# Fitting a nanobody to a DUF3221 domain

The site posed a problem of mixed chemistry. On this DUF3221 domain-containing protein from Sporosarcina, acidic side chains and small hydroxyl groups lay among aromatic rings, with an arginine on a loop. A nanobody had to cover the hydrophobic patches without leaving polar groups buried and unpaired.

Target sequence: MDGRGSYTVSTDIITGVIEIGHDFLKTGQQKKLEKQFPDYALNFKQDGRMVAEPGQSAIIKPKENETKTPAEEGGFVLETSDGSFFVAGGTEGATDYSFPEANQLTVGRRVRVEATGGIAESYPAQGAAKFVEILPDYHPVNAVLSESQAVAKAIQQNTRDFIVIEKVRYEATRSVWILTLNDERMIEIEDR

Starting nanobody: QVQLQESGGGLVQAGGSLRLSCAASGNTSLIYNMGWYRQAPGKEREFVAAILYDGTTDYADSVKGRFTISRDNAKNTVYLQMNSLKPEDTAVYYCASGRGRYWGQGTQVTVSS

Predicted starting complex, target first:
Amino acid sequence: MDGRGSYTVSTDIITGVIEIGHDFLKTGQQKKLEKQFPDYALNFKQDGRMVAEPGQSAIIKPKENETKTPAEEGGFVLETSDGSFFVAGGTEGATDYSFPEANQLTVGRRVRVEATGGIAESYPAQGAAKFVEILPDYHPVNAVLSESQAVAKAIQQNTRDFIVIEKVRYEATRSVWILTLNDERMIEIEDR
Amino acid sequence: QVQLQESGGGLVQAGGSLRLSCAASGNTSLIYNMGWYRQAPGKEREFVAAILYDGTTDYADSVKGRFTISRDNAKNTVYLQMNSLKPEDTAVYYCASGRGRYWGQGTQVTVSS
């Protein structure tokens, strides 16, 4: 297989179950494997992210573009170019990724990144993205801005400095987004 | 993995000119925006100029009209042409990428009266 997917195979010697870890098998492919090996119990675990839809890019879009529930997963896209992007915060370590489709990513949006290989340990870390999953954008019911819009505004207002946004929350009583940086400073973005 | 090397600093009289160069090497696919910052003794590092990936430029008010940033994409090199230099331009000049994610070691510029 080329670099679009990976898999692992293991066997539980006590139960005889064959576990297939994968990042690309669809339900129909799993059923086809079950038909080919009827004498074995196959347990499929998706160890990687969802695969791109056929005929589409390595960017995975969410089922729902927005959510009304505060987001905790992924990291924020903080900078993009034609072939690379920087992500930090949330559950993503601060990382520069090479990615051919990087110019299609939106600054401020939460993403989950699946790397092609090892990530060089530096600050920021450096790697190559295999897939980028765009996560639903948090948009509180009474907010004018979504989370991604608030993050993008913070980046726009700080174009001359390297800022790393770690956490984002909406404070409804003050109608303000509060962004906590990696050095514990806070940026407030008015919800307008 | 990304490395930035400045050159072109030195001593110059007020009113003179210098051209700084910053060559990027290593994993240059991770270089987005490039820029110059400077730090005088006892002062905080301050922004001087930047050139974005799309060619857009930004200058601090104190250097606008006197300094010009440019880029040679084929060489992964950014230049800072500094004209009409003043003693207050005396500082260590640092090349930076990614708004300051990657830094060079700096080059001294000294402007004497």

Numbering ran sequentially along each chain, not by an antibody scheme. All structures were modelled, and every verdict on binding was a prediction from those models, not a measurement. Each mutant was built on the best design so far, called the reference, and compared with it.

## 1. Y53S and R101P

The binder bearing Y53S and R101P was predicted to stick to the target far worse than the starting reference. In CDR2, Tyr53 had rested on target Ser81 and Asp82. In CDR3, Arg101 had formed salt bridges with target Glu79 and Asp96. The mutant gave no reliable pose, so the damage could not be apportioned.

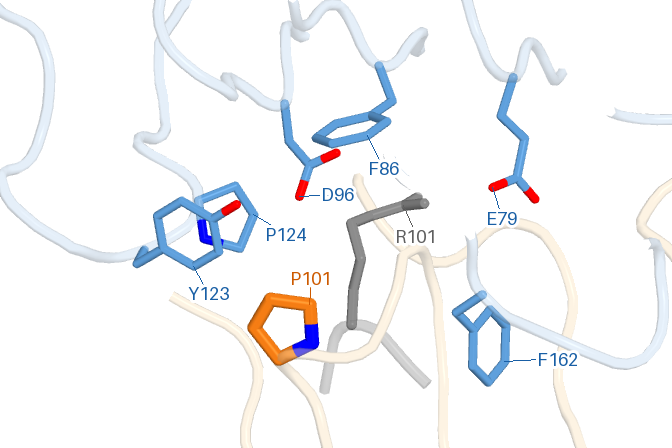
R101P near target Glu79 and Asp96, with the old side chain gray, the new one orange and target residues blue. These views use one predicted model apiece and draw its polar contacts as dashes; some don't hold up in repeat predictions, and the text doesn't count them.

## 2. T28M, Y53S and D54S

For T28M, Y53S and D54S together, we expected weaker binding than the reference's. Binder positions 28 and 54 made no lasting contact before or after. Ser53 gave up the tyrosine's packing, and binder Leu30 left target Ser98, so the cost may have been lost surface coverage.

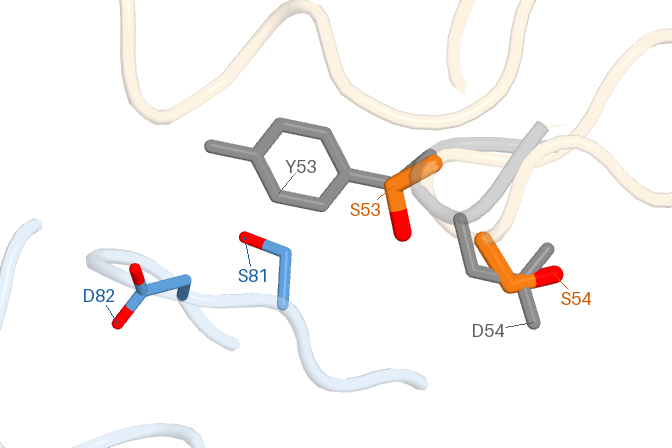
Y53S and D54S beside target Ser81 and Asp82.

## 3. L30S, Y53S and R101T

The mutant with L30S, Y53S and R101T was computed to bind more weakly than the reference. CDR1 Leu30 had covered target Asp96, Ser98 and Gln126, whereas all three new side chains only grazed the target. Thr101 could not replace the arginine's salt bridges, and new packing elsewhere apparently did not compensate.

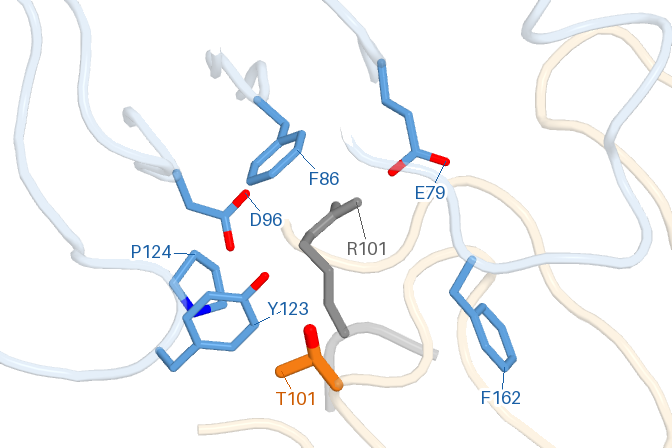
R101T near target Glu79, Asp96 and Pro124.

## 4. T28M and L30S

With T28M and L30S in CDR1, predicted affinity improved, and this mutant became the reference. Where Thr28 had made no lasting contact, the longer Met28 lay against target Asp96 and Tyr97. Ser30 traded leucine's packing for a hydrogen bond to target Ser81, and binder Tyr53 gained hydrogen bonds to target Asp82. Both replacements had appeared separately in weaker mutants, so they may have cooperated or needed Tyr53 intact.

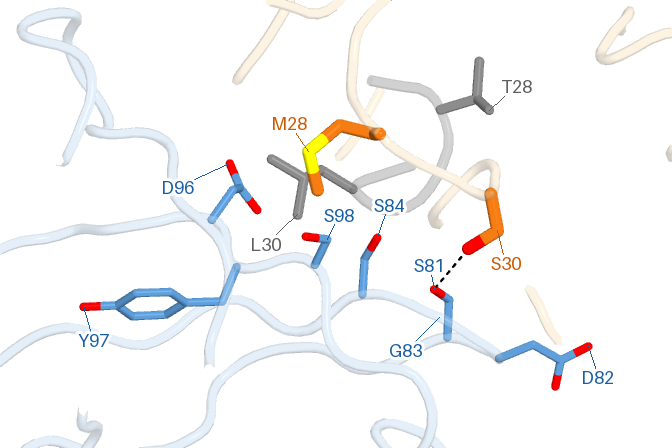
T28M and L30S near target Ser81, Asp96 and Tyr97, with the old binder laid onto the new pose.

## 5. Y53S and R99L

With Y53S and R99L, the binder was predicted to hold the target about as well as before, and the reference stayed. Ser53 lost the bonds to target Asp82. In CDR3, Arg99 had bonded to the backbone of target Leu78 and Phe162, whereas Leu99 leaned on target Glu79. Framework Tyr37 and Trp103 gained packing against target Phe162, perhaps offsetting the losses.

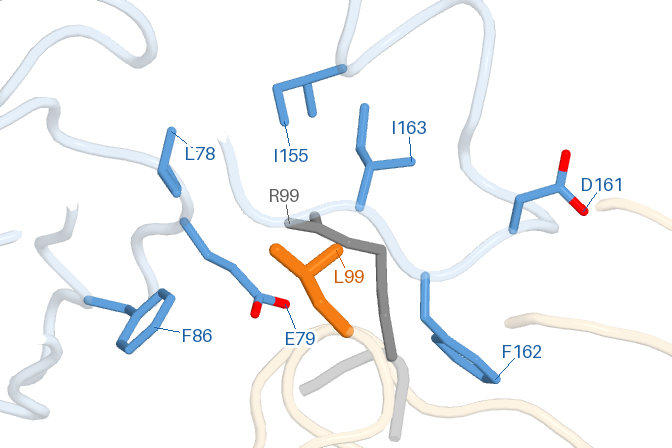
R99L among target Leu78, Glu79 and Phe162.

## 6. Y32M and G98A

Next came Y32M and G98A, which severely hurt predicted binding. CDR1 Tyr32 had lain across target Glu79, Thr80, Ser81, Ser84, Phe85 and Asp96, hydrogen bonding to Asp96 and the Phe85 backbone. Methionine kept some packing but, lacking a hydroxyl, neither bond. Binder position 98 remained marginal, making the tyrosine the likelier loss.

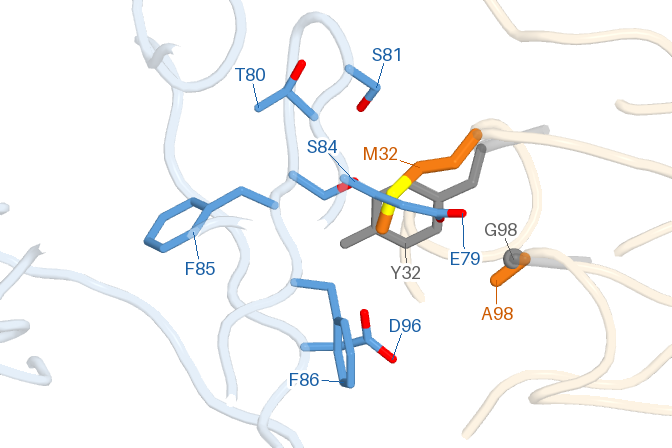
Y32M and G98A with target Glu79, Phe85 and Asp96.

## 7. Y53E and R99Q

The binder bearing Y53E and R99Q was modelled as sticking less well than the reference. Gln99 preserved the backbone pairing with target Phe162 and bonded to the backbone of target Thr159 instead of Leu78. Glu53 still touched target Ser81 but lost the bonds to Asp82, whose negative charge may have repelled it.

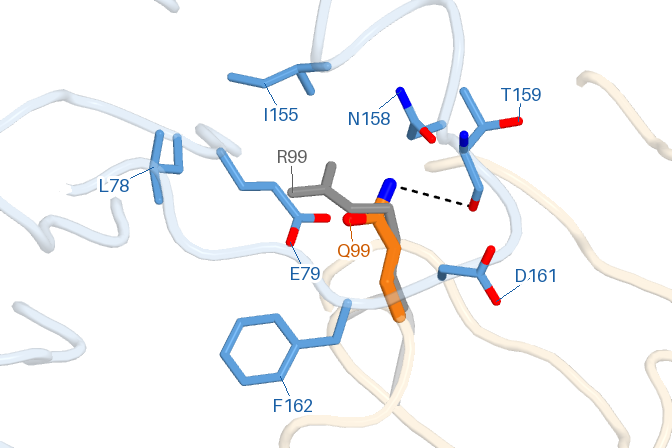
R99Q near target Leu78, Thr159 and Phe162.

## 8. D58R and R99M

For D58R and R99M, we expected much weaker binding than the reference's. No dependable pose emerged. CDR2 Asp58 had formed a salt bridge with target Arg160, so reversing its charge plausibly turned attraction into repulsion. The effect of removing the binder's Arg99 side chain could not be separated.

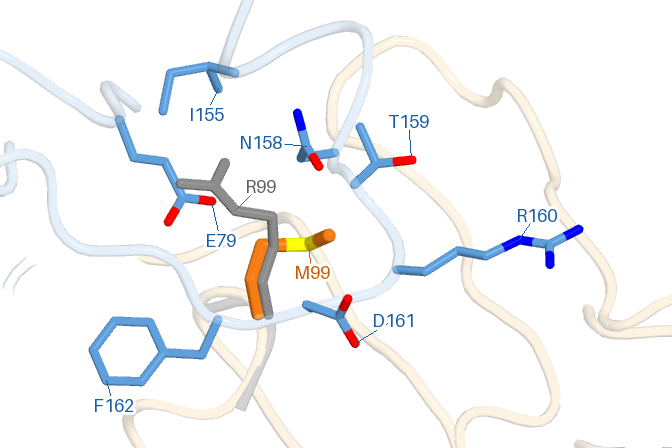
R99M near target Thr159, Arg160 and Phe162.

## 9. R99Y and R101S

The mutant with R99Y and R101S was predicted to show weaker binding than the reference. Tyr99 packed broadly, reaching target Phe86, Phe162, Ile163 and Val164, and bonded to Glu79. Ser101, however, forfeited both salt bridges, and binder Tyr102 lost hold of target Asp96. In this pose, those polar losses seemed to outweigh the added packing.

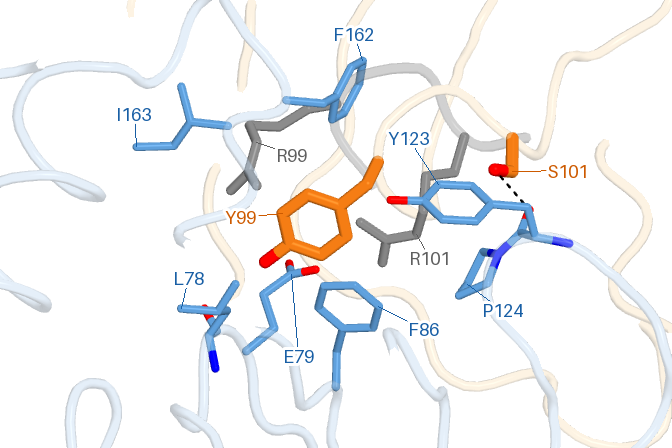
R99Y and R101S near target Glu79, Phe86 and Phe162, with the old binder laid onto the new pose.

## 10. N33S, G98K and R99L

With N33S, G98K and R99L, computed affinity rose, and all three passed into the reference. CDR1 Ser33 kept the asparagine's hydrogen bonds to target Glu79. Where Gly98 had hardly made contact, Lys98 bonded to the backbone of target Thr159 and Asp161, a good match for an ammonium group. Leu99 exchanged the arginine's contacts for packing on target Glu79 and Phe86 and a backbone bond to Tyr123.

The pose also shifted: binder Ser29 gained bonds to target Asp96, while binder Tyr53 lost its bonds to target Asp82. No single replacement could be credited.

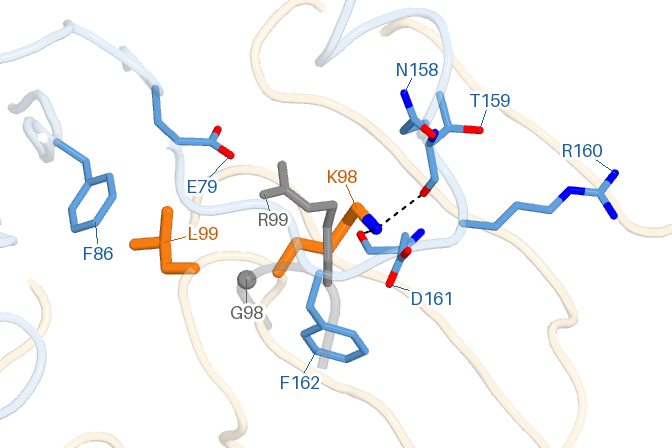
G98K and R99L near target Phe86, Thr159 and Asp161, with the old binder laid onto the new pose.

## 11. S30D, Y32S and L52Y

With S30D, Y32S and L52Y, the binder was predicted to bind far less avidly than the reference, and no credible pose was found. Ser30 had bonded to target Ser84, and CDR2 Leu52 had rested on target Gln156 and Thr159. Removing the extensively engaged Tyr32 ring from the binder was a likely cause, though added charge or bulk at the other positions could have contributed.

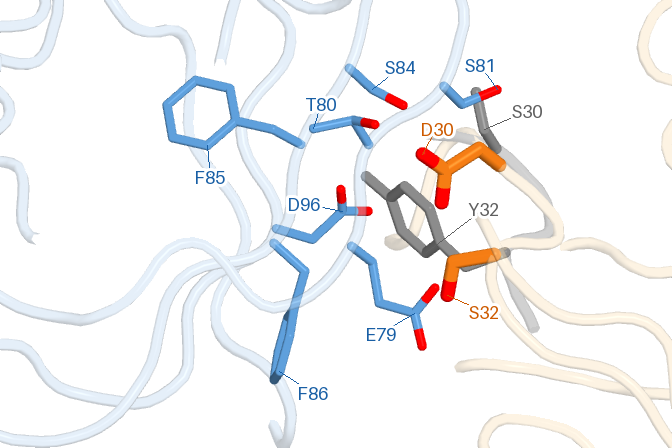
S30D and Y32S near target Ser84, Phe85 and Asp96, with the mutant laid onto the earlier design's pose.

## 12. R101P and Y102L

We turned to R101P and Y102L, which helped predicted binding and gave a new reference. In the shifted pose, binder Arg101 had paired with target Asp183 instead of Glu79 and Asp96. Pro101 gave that up to pack against target Phe162, as Lys98 now did too. Leu102 lay on target Tyr123, replacing the tyrosine's bond to that residue's backbone and its contact with Pro124.

Compact nonpolar groups seemed to suit these rings. R101P had fared badly in mutant 1, but with a different partner replacement, when the arginine still held its original salt bridges.

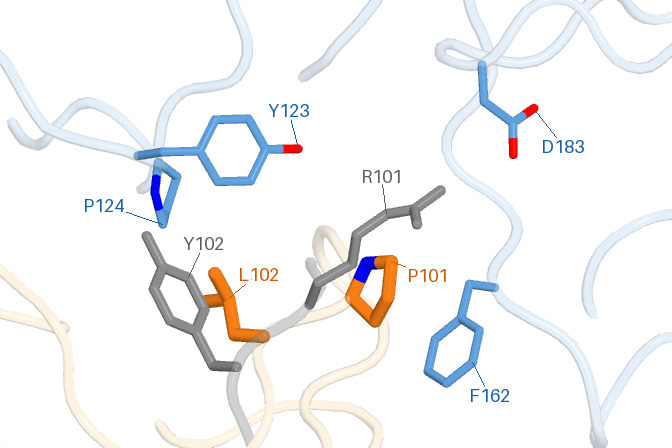
R101P and Y102L near target Tyr123, Phe162 and Asp183.

## 13. K98Y, G100I and L102I

The binder bearing K98Y, G100I and L102I in CDR3 was predicted to stick less well than the reference. Tyr98 added packing and a backbone pairing with target Ile163 but lost the lysine's bond to Asp161. Ile100 reached target Tyr123 and Pro124, where glycine had made little contact, while Ile102 left Tyr123. The extra bulk may have displaced better interactions.

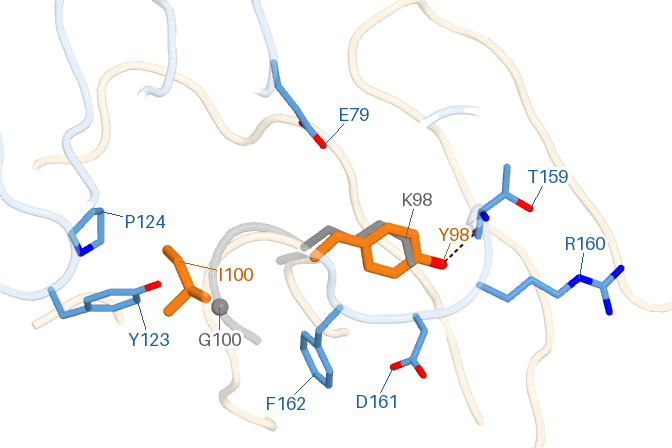
K98Y and G100I near target Tyr123, Pro124 and Asp161.

## 14. N27R and S30G

For N27R and S30G in CDR1, we expected binding to be far weaker than the reference's. Arg27 retained the backbone bond to target Gln126. Gly30 lost the serine's bonds to target Ser81 and Ser84, and binder Gln1 and Leu102 slipped off target Ser122 and Tyr123. Losing the hydroxyl and loosening the loop were plausible causes.

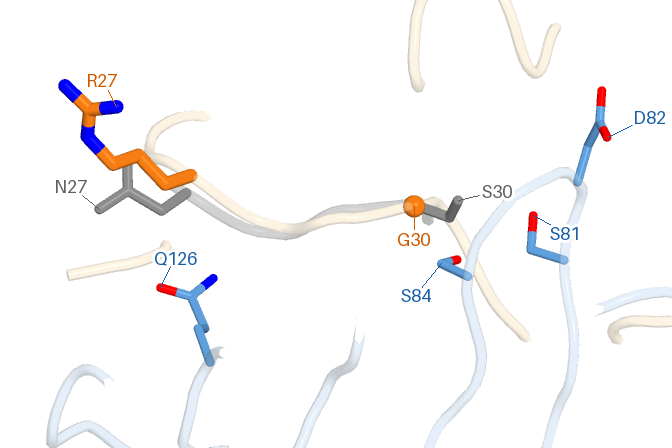
N27R and S30G with target Ser81, Ser84 and Gln126.

## 15. K98Q and P101F

The mutant with K98Q and P101F was computed to bind much more weakly than the reference. Neutral Gln98 kept the bond to target Thr159 but not Asp161. Phe101 spread over target Phe86, Tyr123, Pro124 and Val164, and neither new residue packed on Phe162. Binder Asn27, Met28 and Ser29 each lost a contact, suggesting that the larger ring had disturbed CDR1's seating.

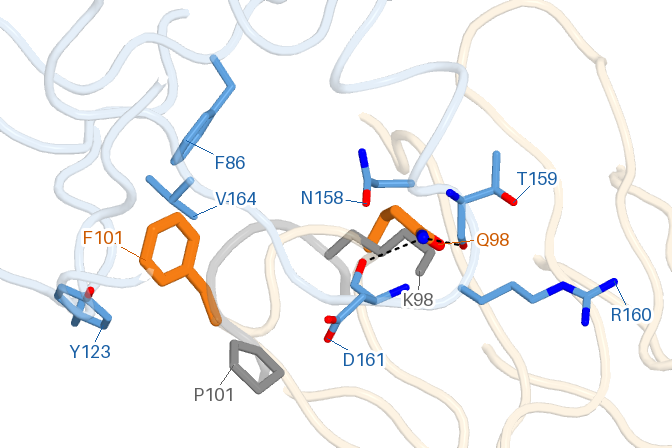
K98Q and P101F near target Phe86, Tyr123 and Thr159.

## 16. Y53P, S97D and G100K

With Y53P, S97D and G100K, predicted affinity fell sharply against the reference. Pro53 kept the tyrosine's contact with target Glu79 but lost Val107. CDR3 Asp97, like the serine, only brushed target Phe162, while Lys100 gained packing on target Phe86 and Pro124. Binder Gln1, Met28 and Ser29 lost contacts, but these changes did not fully explain so large a drop.

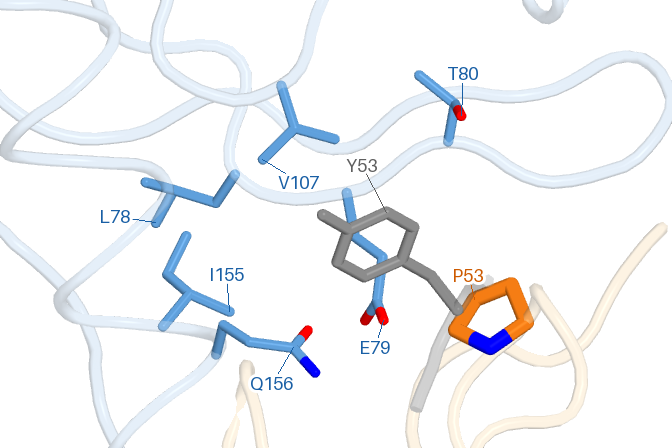
Y53P near target Glu79 and Val107.

## What the target favored

The best design was mutant 12, carrying T28M, L30S, N33S, G98K, R99L, R101P and Y102L. It had a confidently modelled interface and was predicted to bind far better than the start.

Final nanobody: QVQLQESGGGLVQAGGSLRLSCAASGNMSSIYSMGWYRQAPGKEREFVAAILYDGTTDYADSVKGRFTISRDNAKNTVYLQMNSLKPEDTAVYYCASKLGPLWGQGTQVTVSS

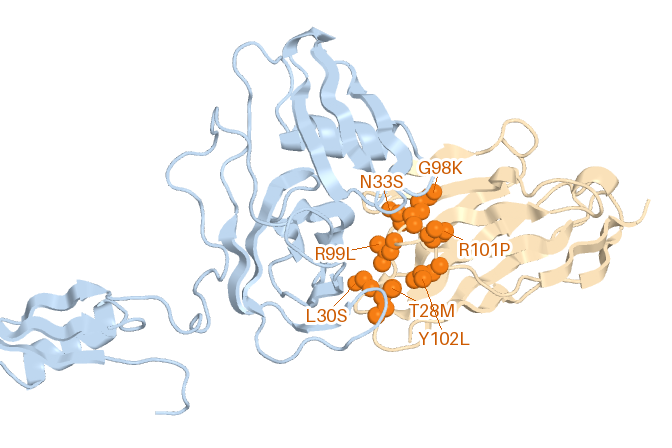
The final complex, with the target pale blue, the binder pale orange and side chains that differ from the start as orange spheres.

The predictions favored a CDR1 centred on Tyr32, whose ring and hydroxyl engaged the target strands carrying Glu79, Phe85 and Asp96. Around it they favored small hydrogen-bonding side chains, with Ser29 meeting target Asp96, Ser30 meeting Ser81 and Ser84, and Ser33 meeting Glu79. Binder Met28 added flexible packing on target Asp96 and Pro124.

At the target's Thr159–Phe162 loop, they favored an acid at binder position 58 opposite Arg160 and a lysine at 98 donating to the backbone. Binder Leu99, Pro101 and Leu102 supplied modest nonpolar side chains for target Phe86, Phe162 and Tyr123, supported by framework Tyr37 and Trp103.

Because replacements always came in groups, the cautions were inferences. The predictions argued against removing binder Tyr32, the Ser30 hydroxyl or Lys98, reversing the charge at 58, or adding bulk at 100 or 101 in the final pose. No mutant that replaced binder Tyr53 improved, and Arg101 appeared dispensable only after it had left target Glu79 and Asp96.